# Mutating a nanobody against a bacterial dinitrogenase iron-molybdenum cofactor biosynthesis protein

Target sequence: MKVCITARGEGLTAEVDPTFGRAAYFVFVDTETGTLESVANVPGAHGAGVQAAQTVAEKGATVVITGSVGPNAYQGLAAAGVEMYTGATGTVKEALDAFSTGRLTRSGGATGARHGGGGGRGIQ

Starting nanobody (both chains numbered sequentially): QVQLVESGGGLVQAGGSLRLSCAASGFTSQIFNMAWYRQAPGKEREWVAAIGGDSWKTKYADSVKGRFTISRDNAKNTVYLQMNSLKPEDTAVYYCYVLSDNVYWGQGTQVTVSA

Predicted structure:
């Protein structure tokens, strides 16, 4: 499977970028081959979360690991069948290790305040 | 500074064998994975084989499985690709790939398989 980690730079030693849509980099890891690719994100003025979700899905990732996911990004990722794991911190490698050992919780919704409805935070 | 030095490419007839080497030097961080990629003229670079640093697990693309063998010598920090039963479709530039703190690529070595 291919996993996407949002990062402030390239590679395994970069810090996790906690904001999905405006992350500086998307780091893609293929868990079957053990290979990694880092892709710079240049978010537009509007719709950064939706654009990021599209980029991640087009690269073939089925999992996103990040700090938080806004409502529009959540809907875009969910529509693409991409699983989301929020609350990641530390380096890309630390986040990947936490995911691999089951220490991250799969998100069932956007993280943050809601207005007029919507889902909750991810499951503990 | 980090260097990846590839060798062992060349011209070979179909059915022949070649052994590629990639000597890695200058790494101060752990090497987590080593791999070979290849790029044929007019095509995208494609993954060929990988070997993990901590598990020694090997993986192969379907197109080379059973013909190619990846191996590693930790004492020399060198990864090898033994290529047997070569076919004209194996003709490509072969690139060494090393995952450490980041991704590092070799300059490439040409493999040409004639009919």
């Amino acid at each position: 499977m291919k996993v996407c980690i949002t990062a402030r730079g390239e590679g395994l030693t970069a810090e996790v970028d906690p904001t999905f849509g405006r992350a500086a980099y998307f780091v893609f890891v293929d868990t079957e081959t053990g290979t990694l690719e880092s892709v710079a994100n240049v978010p537009g003025a509007h719709g950064a979360g939706v654009q990021a979700a599209q980029t991640v899905a087009e690269k073939g990732a089925t999992v996103v690991i990040t700090g938080s996911v806004g409502p529009n990004a959540y809907q875009g990722l969910a529509a693409a069948g991409v699983e989301m794991y929020t609350g990641a911190t530390g380096t890309v490698k630390e986040a990947l290790d936490a995911f691999s050992t089951g220490r991250l919780t799969r998100s069932g919704g956007a993280t943050g305040a809601r207005h007029g409805g919507g889902g909750g935070r991810g499951i503990q | 500074q980090v260097q990846l030095v590839e060798s062992g490419g060349g011209l070979v007839q179909a059915g022949g064998s070649l052994r590629l080497s990639c000597a890695a030097s200058g790494f101060t961080s752990q090497i987590f994975n080593m791999a070979w990629y290849r790029q044929a003229p007019g095509k995208e670079r494609e993954w060929v084989a990988a070997i993990g640093g901590d598990s020694w697990k090997t993986k192969y693309a379907d197109s080379v499985k059973g013909r190619f063998t990846i191996s590693r010598d930790n004492a020399k920090n060198t990864v090898y690709l033994q290529m047997n039963s070569l076919k004209p479709e194996d003709t490509a530039v072969y690139y060494c790939y090393v995952l450490s703190d980041n991704v590092y690529w070799g300059q490439g070595t040409q493999v040409t398989v004639s009919a």

All structures and binding effects here come from computed models of the complex, not from measurements.

## 1. Lys59Arg/Asp101Arg

After Lys59Arg/Asp101Arg, the binder likely binds much more loosely. In the starting design, Lys59 in CDR2 forms a salt bridge with target Glu32, and Asp101 in CDR3 makes a backbone-to-backbone hydrogen bond with target Leu12. Arginine could in principle keep both, but the variant has no reliable modelled pose. Its bulk, or the charge reversal at 101, may be responsible. The starting sequence remains the working design.

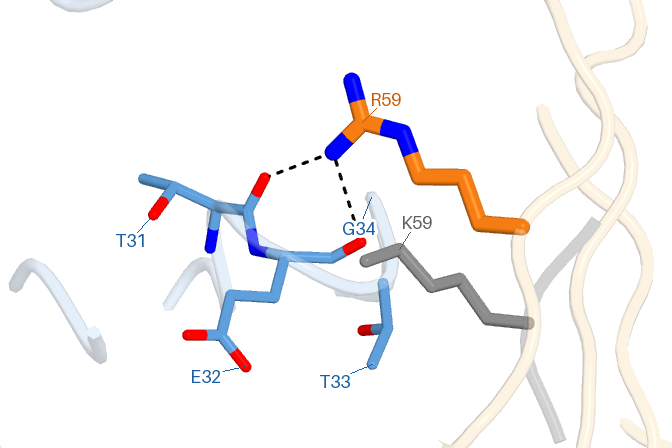
Lys59Arg beside target Thr31, Glu32, Thr33 and Gly34, with the old side chain gray, the new one orange and target residues blue. Dashes in these pictures mark polar contacts in a single prediction; the text follows the consensus of the predictions, so the two can differ.

## 2. Phe32Trp/Asp54Val/Ser55Asn

The Phe32Trp/Asp54Val/Ser55Asn variant is predicted to gain affinity for the target. Trp32 in CDR1 lies against target Leu12 and Lys93, as phenylalanine did, and its larger ring may cover more of the leucine and the lysine's hydrocarbon stem. CDR2 positions 54 and 55 make no lasting target contact before or after, though they could contribute indirectly. All three mutations enter the working design.

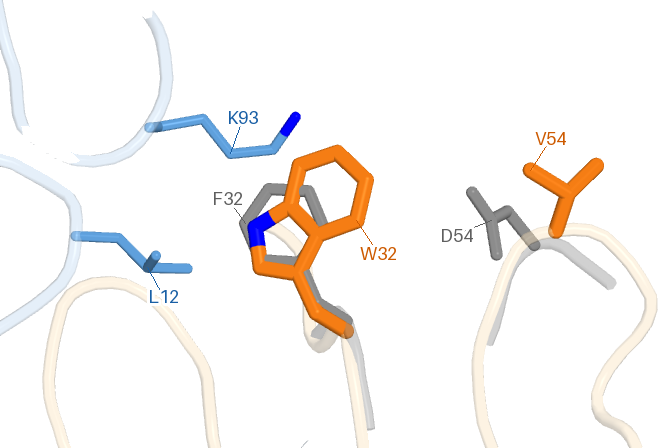
Phe32Trp and Asp54Val, shown with target Leu12 and Lys93.

## 3. Tyr97His/Asp101Asn

The short version for Tyr97His/Asp101Asn: likely much worse binding. In the working design, Tyr97 in CDR3 rests on target Thr35 and hydrogen-bonds to the backbone of target Leu36. Histidine is shorter and may not reach that strand, while Asn101 removes a negative charge next to the backbone bond with target Leu12. The model cannot place this variant with confidence, so both explanations are guesses.

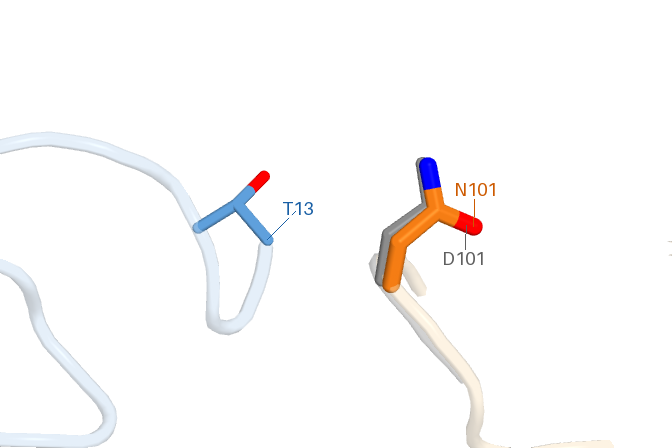
Asp101Asn near target Thr13, with the variant overlaid on the working design's pose.

## 4. Leu99Phe/Asn102Ser

The interface after Leu99Phe/Asn102Ser is predicted to be far less stable. Leu99 in CDR3 normally sits against target Leu12 and Leu36, a hydrophobic spot that a rigid aromatic ring might overfill. Binder Asn102 hydrogen-bonds to target Glu10 and touches target Gly11, which serine may be too short to do. No dependable pose emerges to distinguish these possibilities.

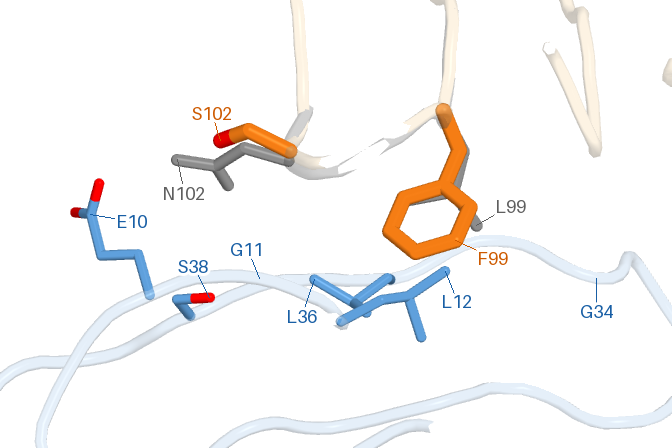
Leu99Phe and Asn102Ser superimposed on the working design's pose, with target Glu10, Gly11, Leu12 and Leu36.

## 5. Trp32Tyr/Val103Pro

In the Trp32Tyr/Val103Pro variant, predicted recognition of the target is poorer than in the working design. Tyr32 still meets target Leu12 and Lys93, and Pro103 in CDR3 takes over valine's contact with target Leu36. Around them, binder Asn102 loses target Glu10 and binder Asn33 stops packing on target Gly34, while binder Tyr97 gains packing and a hydrogen bond at that glycine. The smaller ring at 32 or the rearranged contacts could explain the drop.

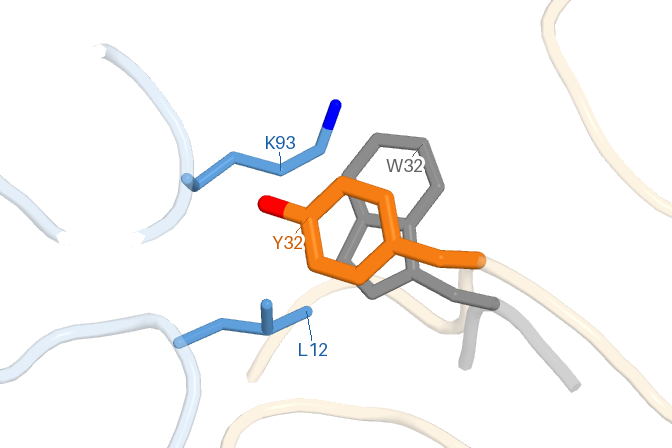
Trp32Tyr next to target Leu12 and Lys93.

## 6. Asp101Tyr/Asn102Thr

After Asp101Tyr/Asn102Thr, the binder is expected to bind much more weakly. These CDR3 neighbours hold a target loop, Asp101 through the backbone of Leu12 and Asn102 through Glu10 and Gly11. Aspartate and asparagine both suit tight turns, so a bulky ring followed by a β-branched residue may distort the binder's loop. The variant has no trustworthy pose in which to check that.

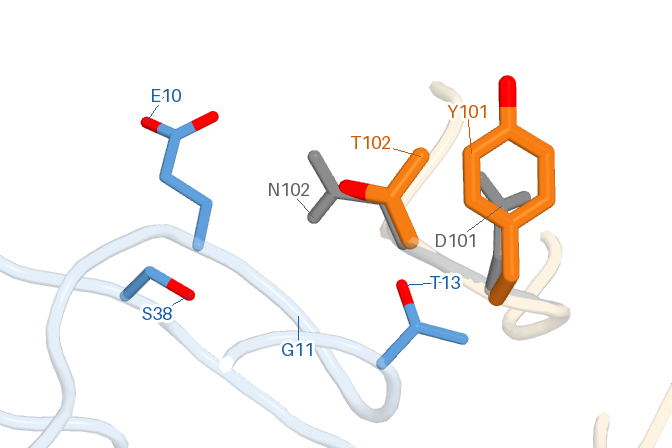
Asp101Tyr and Asn102Thr laid onto the working design's pose, near target Glu10, Gly11 and Thr13.

## 7. Leu99Ile/Ser100Thr

The Leu99Ile/Ser100Thr variant is predicted to lose a great deal of affinity. Binder Leu99 bridges target Leu12 and Leu36, while binder Ser100 only grazes Leu12. Both mutations look conservative, yet the model finds no convincing placement. Each adds branching next to the backbone, which could change the shape of CDR3 even though the polarity stays similar.

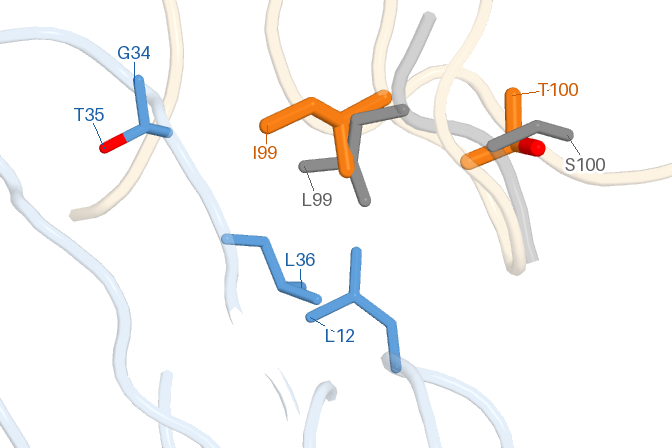
Leu99Ile and Ser100Thr with target Leu12, Gly34, Thr35 and Leu36.

## 8. Gln30Asp/Asn33Leu

The short version for Gln30Asp/Asn33Leu: likely better binding. Position 30 in CDR1 has no steady target contact with either side chain. Binder Leu33 gives up asparagine's hydrogen bond to the backbone of target Thr33 but still lies on target Gly34. Glycine leaves the strand's surface exposed, and leucine may be a good cover for it. Binder Lys59 also gains packing and a hydrogen bond to the backbone at target Glu32. Both mutations are kept, with their separate shares unknown.

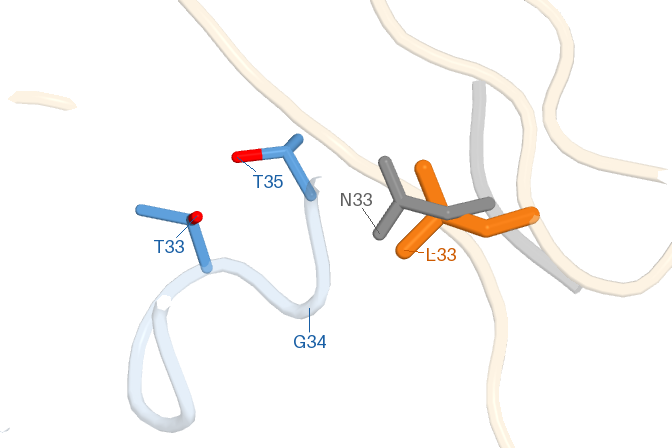
Asn33Leu beside target Thr33, Gly34 and Thr35.

## 9. Ile31Pro/Val103Pro

The interface after Ile31Pro/Val103Pro is plausibly more stable in the model. The prolines themselves touch little: Pro31 in CDR1 brushes target Lys93, which isoleucine did not steadily reach, and Pro103 has less contact with target Leu36 than valine had.

The pose shifts, however. Binder Trp32 gains packing on Leu96 and a hydrogen bond to Asp97 in the target's helix, and binder Leu33 reaches target Thr33. In exchange, binder Tyr37 and Tyr97 let go of target Thr35, and binder Lys59 loses its hydrogen bond to the backbone of target Glu32. Proline restricts the backbone, so it may steady the loops in this arrangement. Val103Pro also appeared in step 5, so its partners evidently matter. Both prolines join the working design.

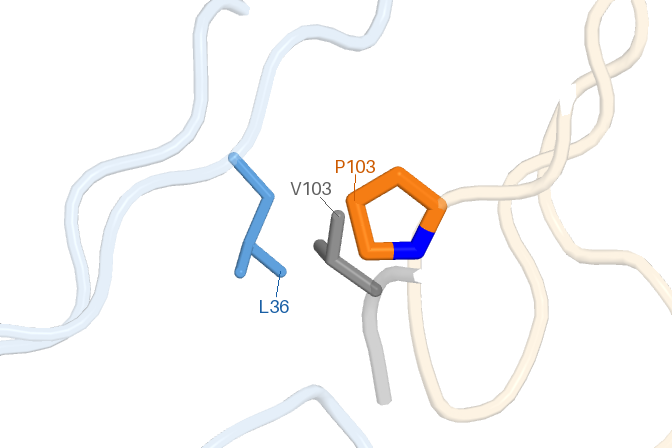
Val103Pro next to target Leu36.

## 10. Gly52Ile/Ser100His

In the Gly52Ile/Ser100His variant, predicted recognition is far poorer than in the working design. Gly52 in CDR2 has no regular target contact and binder Ser100 only skims target Leu12, so lost contacts do not explain why no credible pose is found. Isoleucine may not fit where glycine sat, or histidine may disturb CDR3.

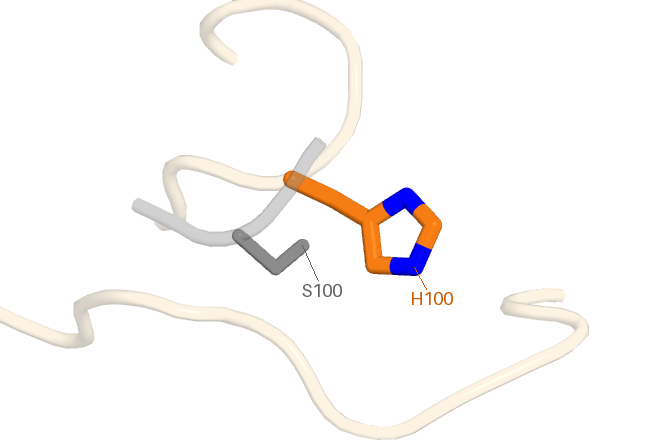
Ser100His on the binder, with no target residue close enough to draw.

## 11. Ala35His/Val54Tyr

After Ala35His/Val54Tyr, the binder likely binds far more loosely. In the working design's shifted pose, binder Val54 rests against Asp97 and Thr101 of the target helix, and binder Ala35, at the end of CDR1, lightly touches target Thr33. Both replacements are much larger and may crowd the target, although the variant's placement is too uncertain to show a clash.

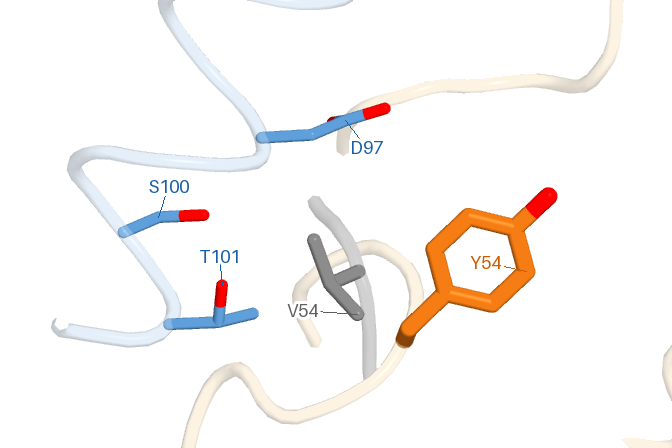
Val54Tyr with target Asp97, Ser100 and Thr101.

## 12. Trp32Lys/Leu33Asn/Ser100Met

The Trp32Lys/Leu33Asn/Ser100Met variant is expected to lose much of its affinity. Binder Trp32 now packs against target Leu12, Val29, Lys93 and Leu96 and hydrogen-bonds to target Asp97. Lysine would put a charge into that largely nonpolar site without filling it as the ring does. Asn33 removes leucine's hydrophobic cover from target Thr33 and Gly34, and Met100 enlarges a marginal contact residue. With no reliable pose, losing tryptophan is a plausible cause but not an isolated one.

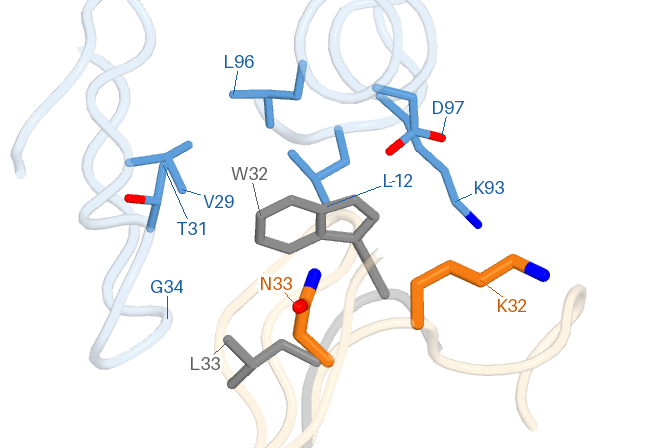
Trp32Lys and Leu33Asn overlaid on the working design's pose, with target Leu12, Val29, Gly34, Lys93, Leu96 and Asp97.

## 13. Trp56Gly/Ser100His

The short version for Trp56Gly/Ser100His: likely worse binding. Position 56 in CDR2 makes no steady target contact either way. Binder His100 packs on target Lys93, whereas serine just brushed target Leu12. Meanwhile binder Trp32 leaves target Leu12 and Lys93 and loses its hydrogen bond to target Asp97. It instead lies on Asp97 and hydrogen-bonds to the target's Ser100 and Leu96 backbone. Those polar contacts apparently do not repay the lost packing.

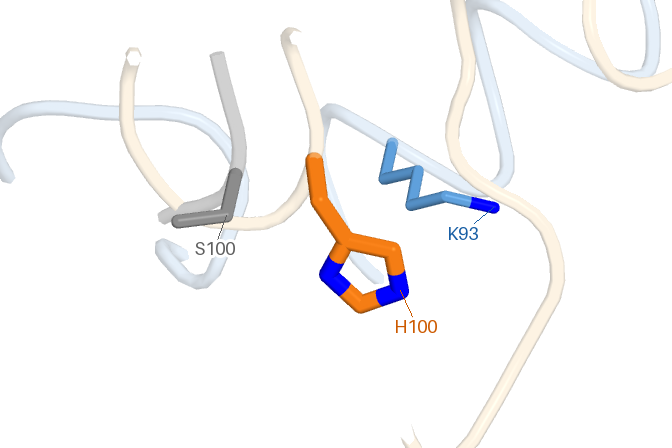
Ser100His beside target Lys93.

## 14. Leu33Met/Val54Thr

The interface after Leu33Met/Val54Thr is predicted to be less stable. Binder Met33 keeps target Gly34 but touches target Glu32 in place of Thr33. Binder Thr54 stays against target Thr101 and swaps valine's packing on target Asp97 for a hydrogen bond. An exposed hydrogen bond competes with water and may add little, while flexible methionine may fit less snugly than leucine.

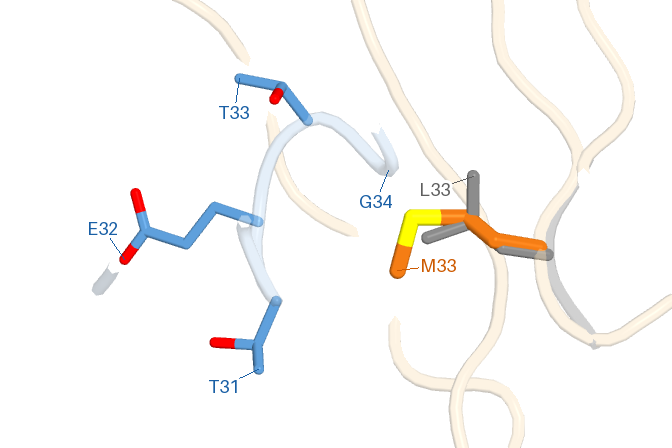
Leu33Met with target Thr31, Glu32, Thr33 and Gly34.

## 15. Ser100Leu/Asp101Lys

In the Ser100Leu/Asp101Lys variant, modelled recognition is much poorer than in the working design. Binder Leu100 makes only the same faint contact with target Leu12 as serine. Binder Lys101 still touches target Thr13, but aspartate's backbone hydrogen bond to target Leu12 is gone, as is the salt bridge from binder Lys59 to target Glu32. Losing both suggests that a change in CDR3 can unseat distant parts of the interface.

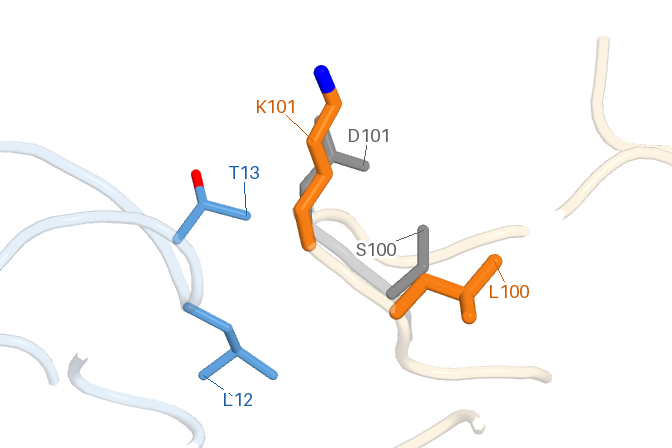
Ser100Leu and Asp101Lys next to target Leu12 and Thr13.

## 16. Gly53Val/Ser100His

After Gly53Val/Ser100His, the binder is predicted to bind much more loosely. Position 53 in CDR2 stays clear of the target, and binder His100, like serine, scarcely meets target Leu12. The changes show up elsewhere: binder Asn55 gains contact with target Ser100, binder Leu33 comes off target Thr33, and binder Lys59 loses its salt bridge to target Glu32. Replacing glycine may reshape CDR2, though histidine's part cannot be separated out.

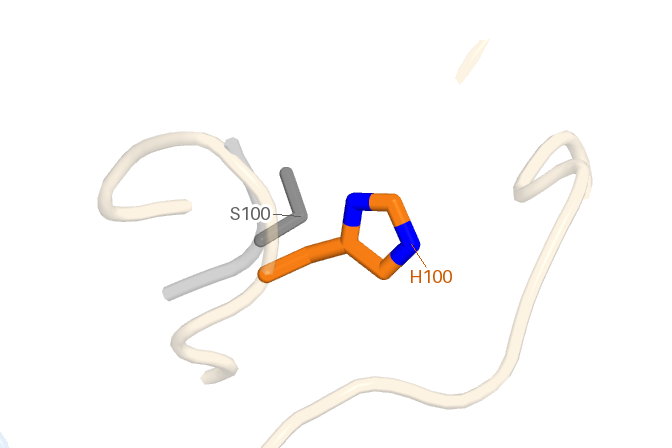
Ser100His on the binder, with no target residue within drawing range.

## 17. Leu33Met/Ser100Pro/Asp101Pro

The Leu33Met/Ser100Pro/Asp101Pro variant is expected to suffer a large loss of affinity. Binder Asp101 bonds to target Leu12 through its backbone and packs on target Thr13. Proline has no backbone NH, and two in a row could bend CDR3 away from that loop. Met33 also replaces the leucine covering target Thr33 and Gly34. The model settles on no clear pose, so these remain inferences.

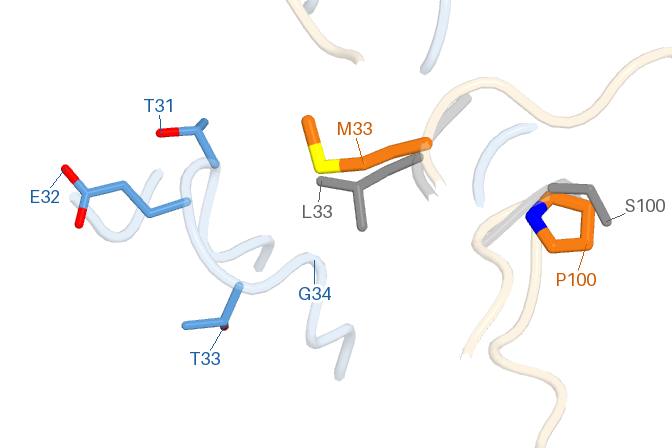
Leu33Met and Ser100Pro laid onto the working design's pose, with target Glu32, Thr33 and Gly34.

## 18. Ser29Tyr/Tyr97Thr

The short version for Ser29Tyr/Tyr97Thr: likely far worse binding. Binder Tyr97 now lies on target Gly34 and hydrogen-bonds to its backbone, and threonine probably lacks the reach for either. Ser29 in CDR1 only brushes target Thr13 and Lys93, and there may be no room there for tyrosine. The variant cannot be positioned with any certainty.

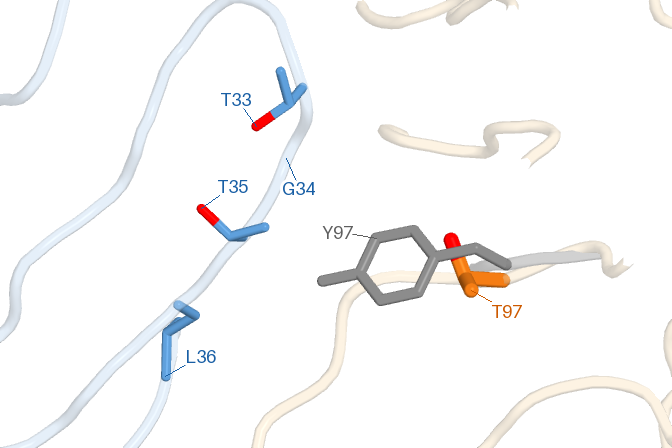
Tyr97Thr superimposed on the working design's pose, beside target Thr33, Gly34, Thr35 and Leu36.

## 19. Ala35Phe/Leu99Lys

The interface after Ala35Phe/Leu99Lys is predicted to be much less stable. Binder Leu99 nestles against target Leu12, Gly34 and Leu36, where burying a lysine's charge should be costly. Phe35 puts a large ring where alanine only just touched target Thr33. No reliable pose results, and either mutation could be responsible.

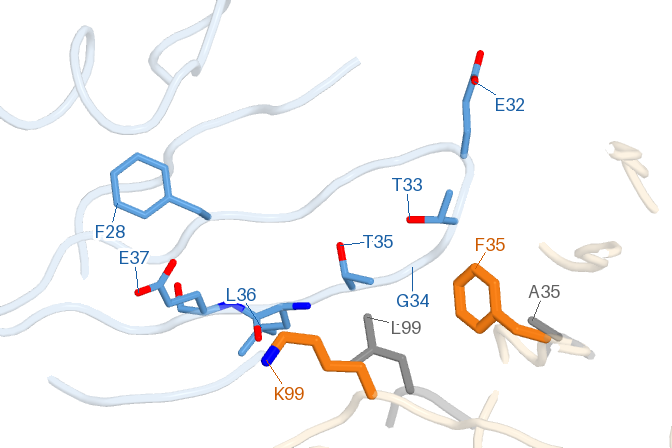
Ala35Phe and Leu99Lys overlaid on the working design's pose, with target Thr33, Gly34, Thr35 and Leu36.

## What the predictions favor

The best design is the one from step 9, carrying Gln30Asp/Ile31Pro/Phe32Trp/Asn33Leu/Asp54Val/Ser55Asn/Val103Pro. Its interface is modelled with confidence, and it is predicted to bind far better than the start.

Final sequence: QVQLVESGGGLVQAGGSLRLSCAASGFTSDPWLMAWYRQAPGKEREWVAAIGGVNWKTKYADSVKGRFTISRDNAKNTVYLQMNSLKPEDTAVYYCYVLSDNPYWGQGTQVTVSA

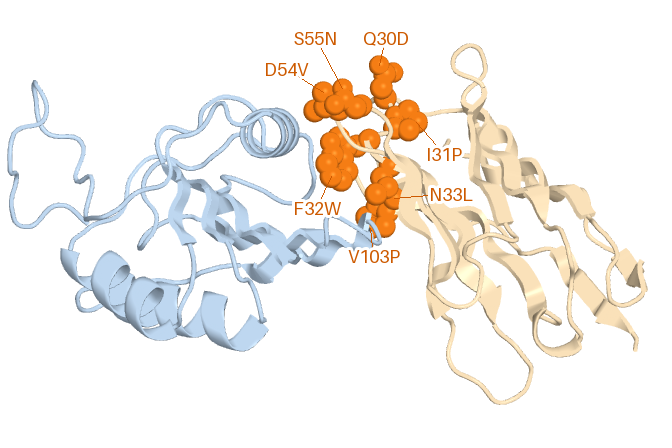
The final complex, with the target pale blue, the binder pale orange and side chains that differ from the start as orange spheres.

Mutations always came in groups, so these preferences are inferred. The predictions favor a large aromatic at binder position 32, with tryptophan spanning target Leu12, Val29, Lys93 and Leu96 and hydrogen-bonding to Asp97. They favor leucines at binder 33, over target Thr33 and Gly34, and at binder 99, between target Leu12 and Leu36. Compact, nonpolar valine at binder 54 suits the target helix, and the prolines at 31 and 103 seem to help as a pair by shaping the pose.

Much of the polar recognition uses the target's backbone. Binder Tyr37 bonds to it at Thr33, Tyr97 at Gly34, and the main chain of Asp101 at Leu12. Binder Lys59 supplies a salt bridge to target Glu32, the backbone of binder Asp30 bonds to target Lys93, and framework Trp47 rests on target Thr33.

The predictions argue against bulk at binder Ala35, Gly52 and Gly53, shorter residues at Tyr97, and charge at Trp32 or Leu99. Above all, they favor leaving CDR3 residues 99 to 102 alone: every variant that changed that stretch fared worse, even when the mutations looked conservative.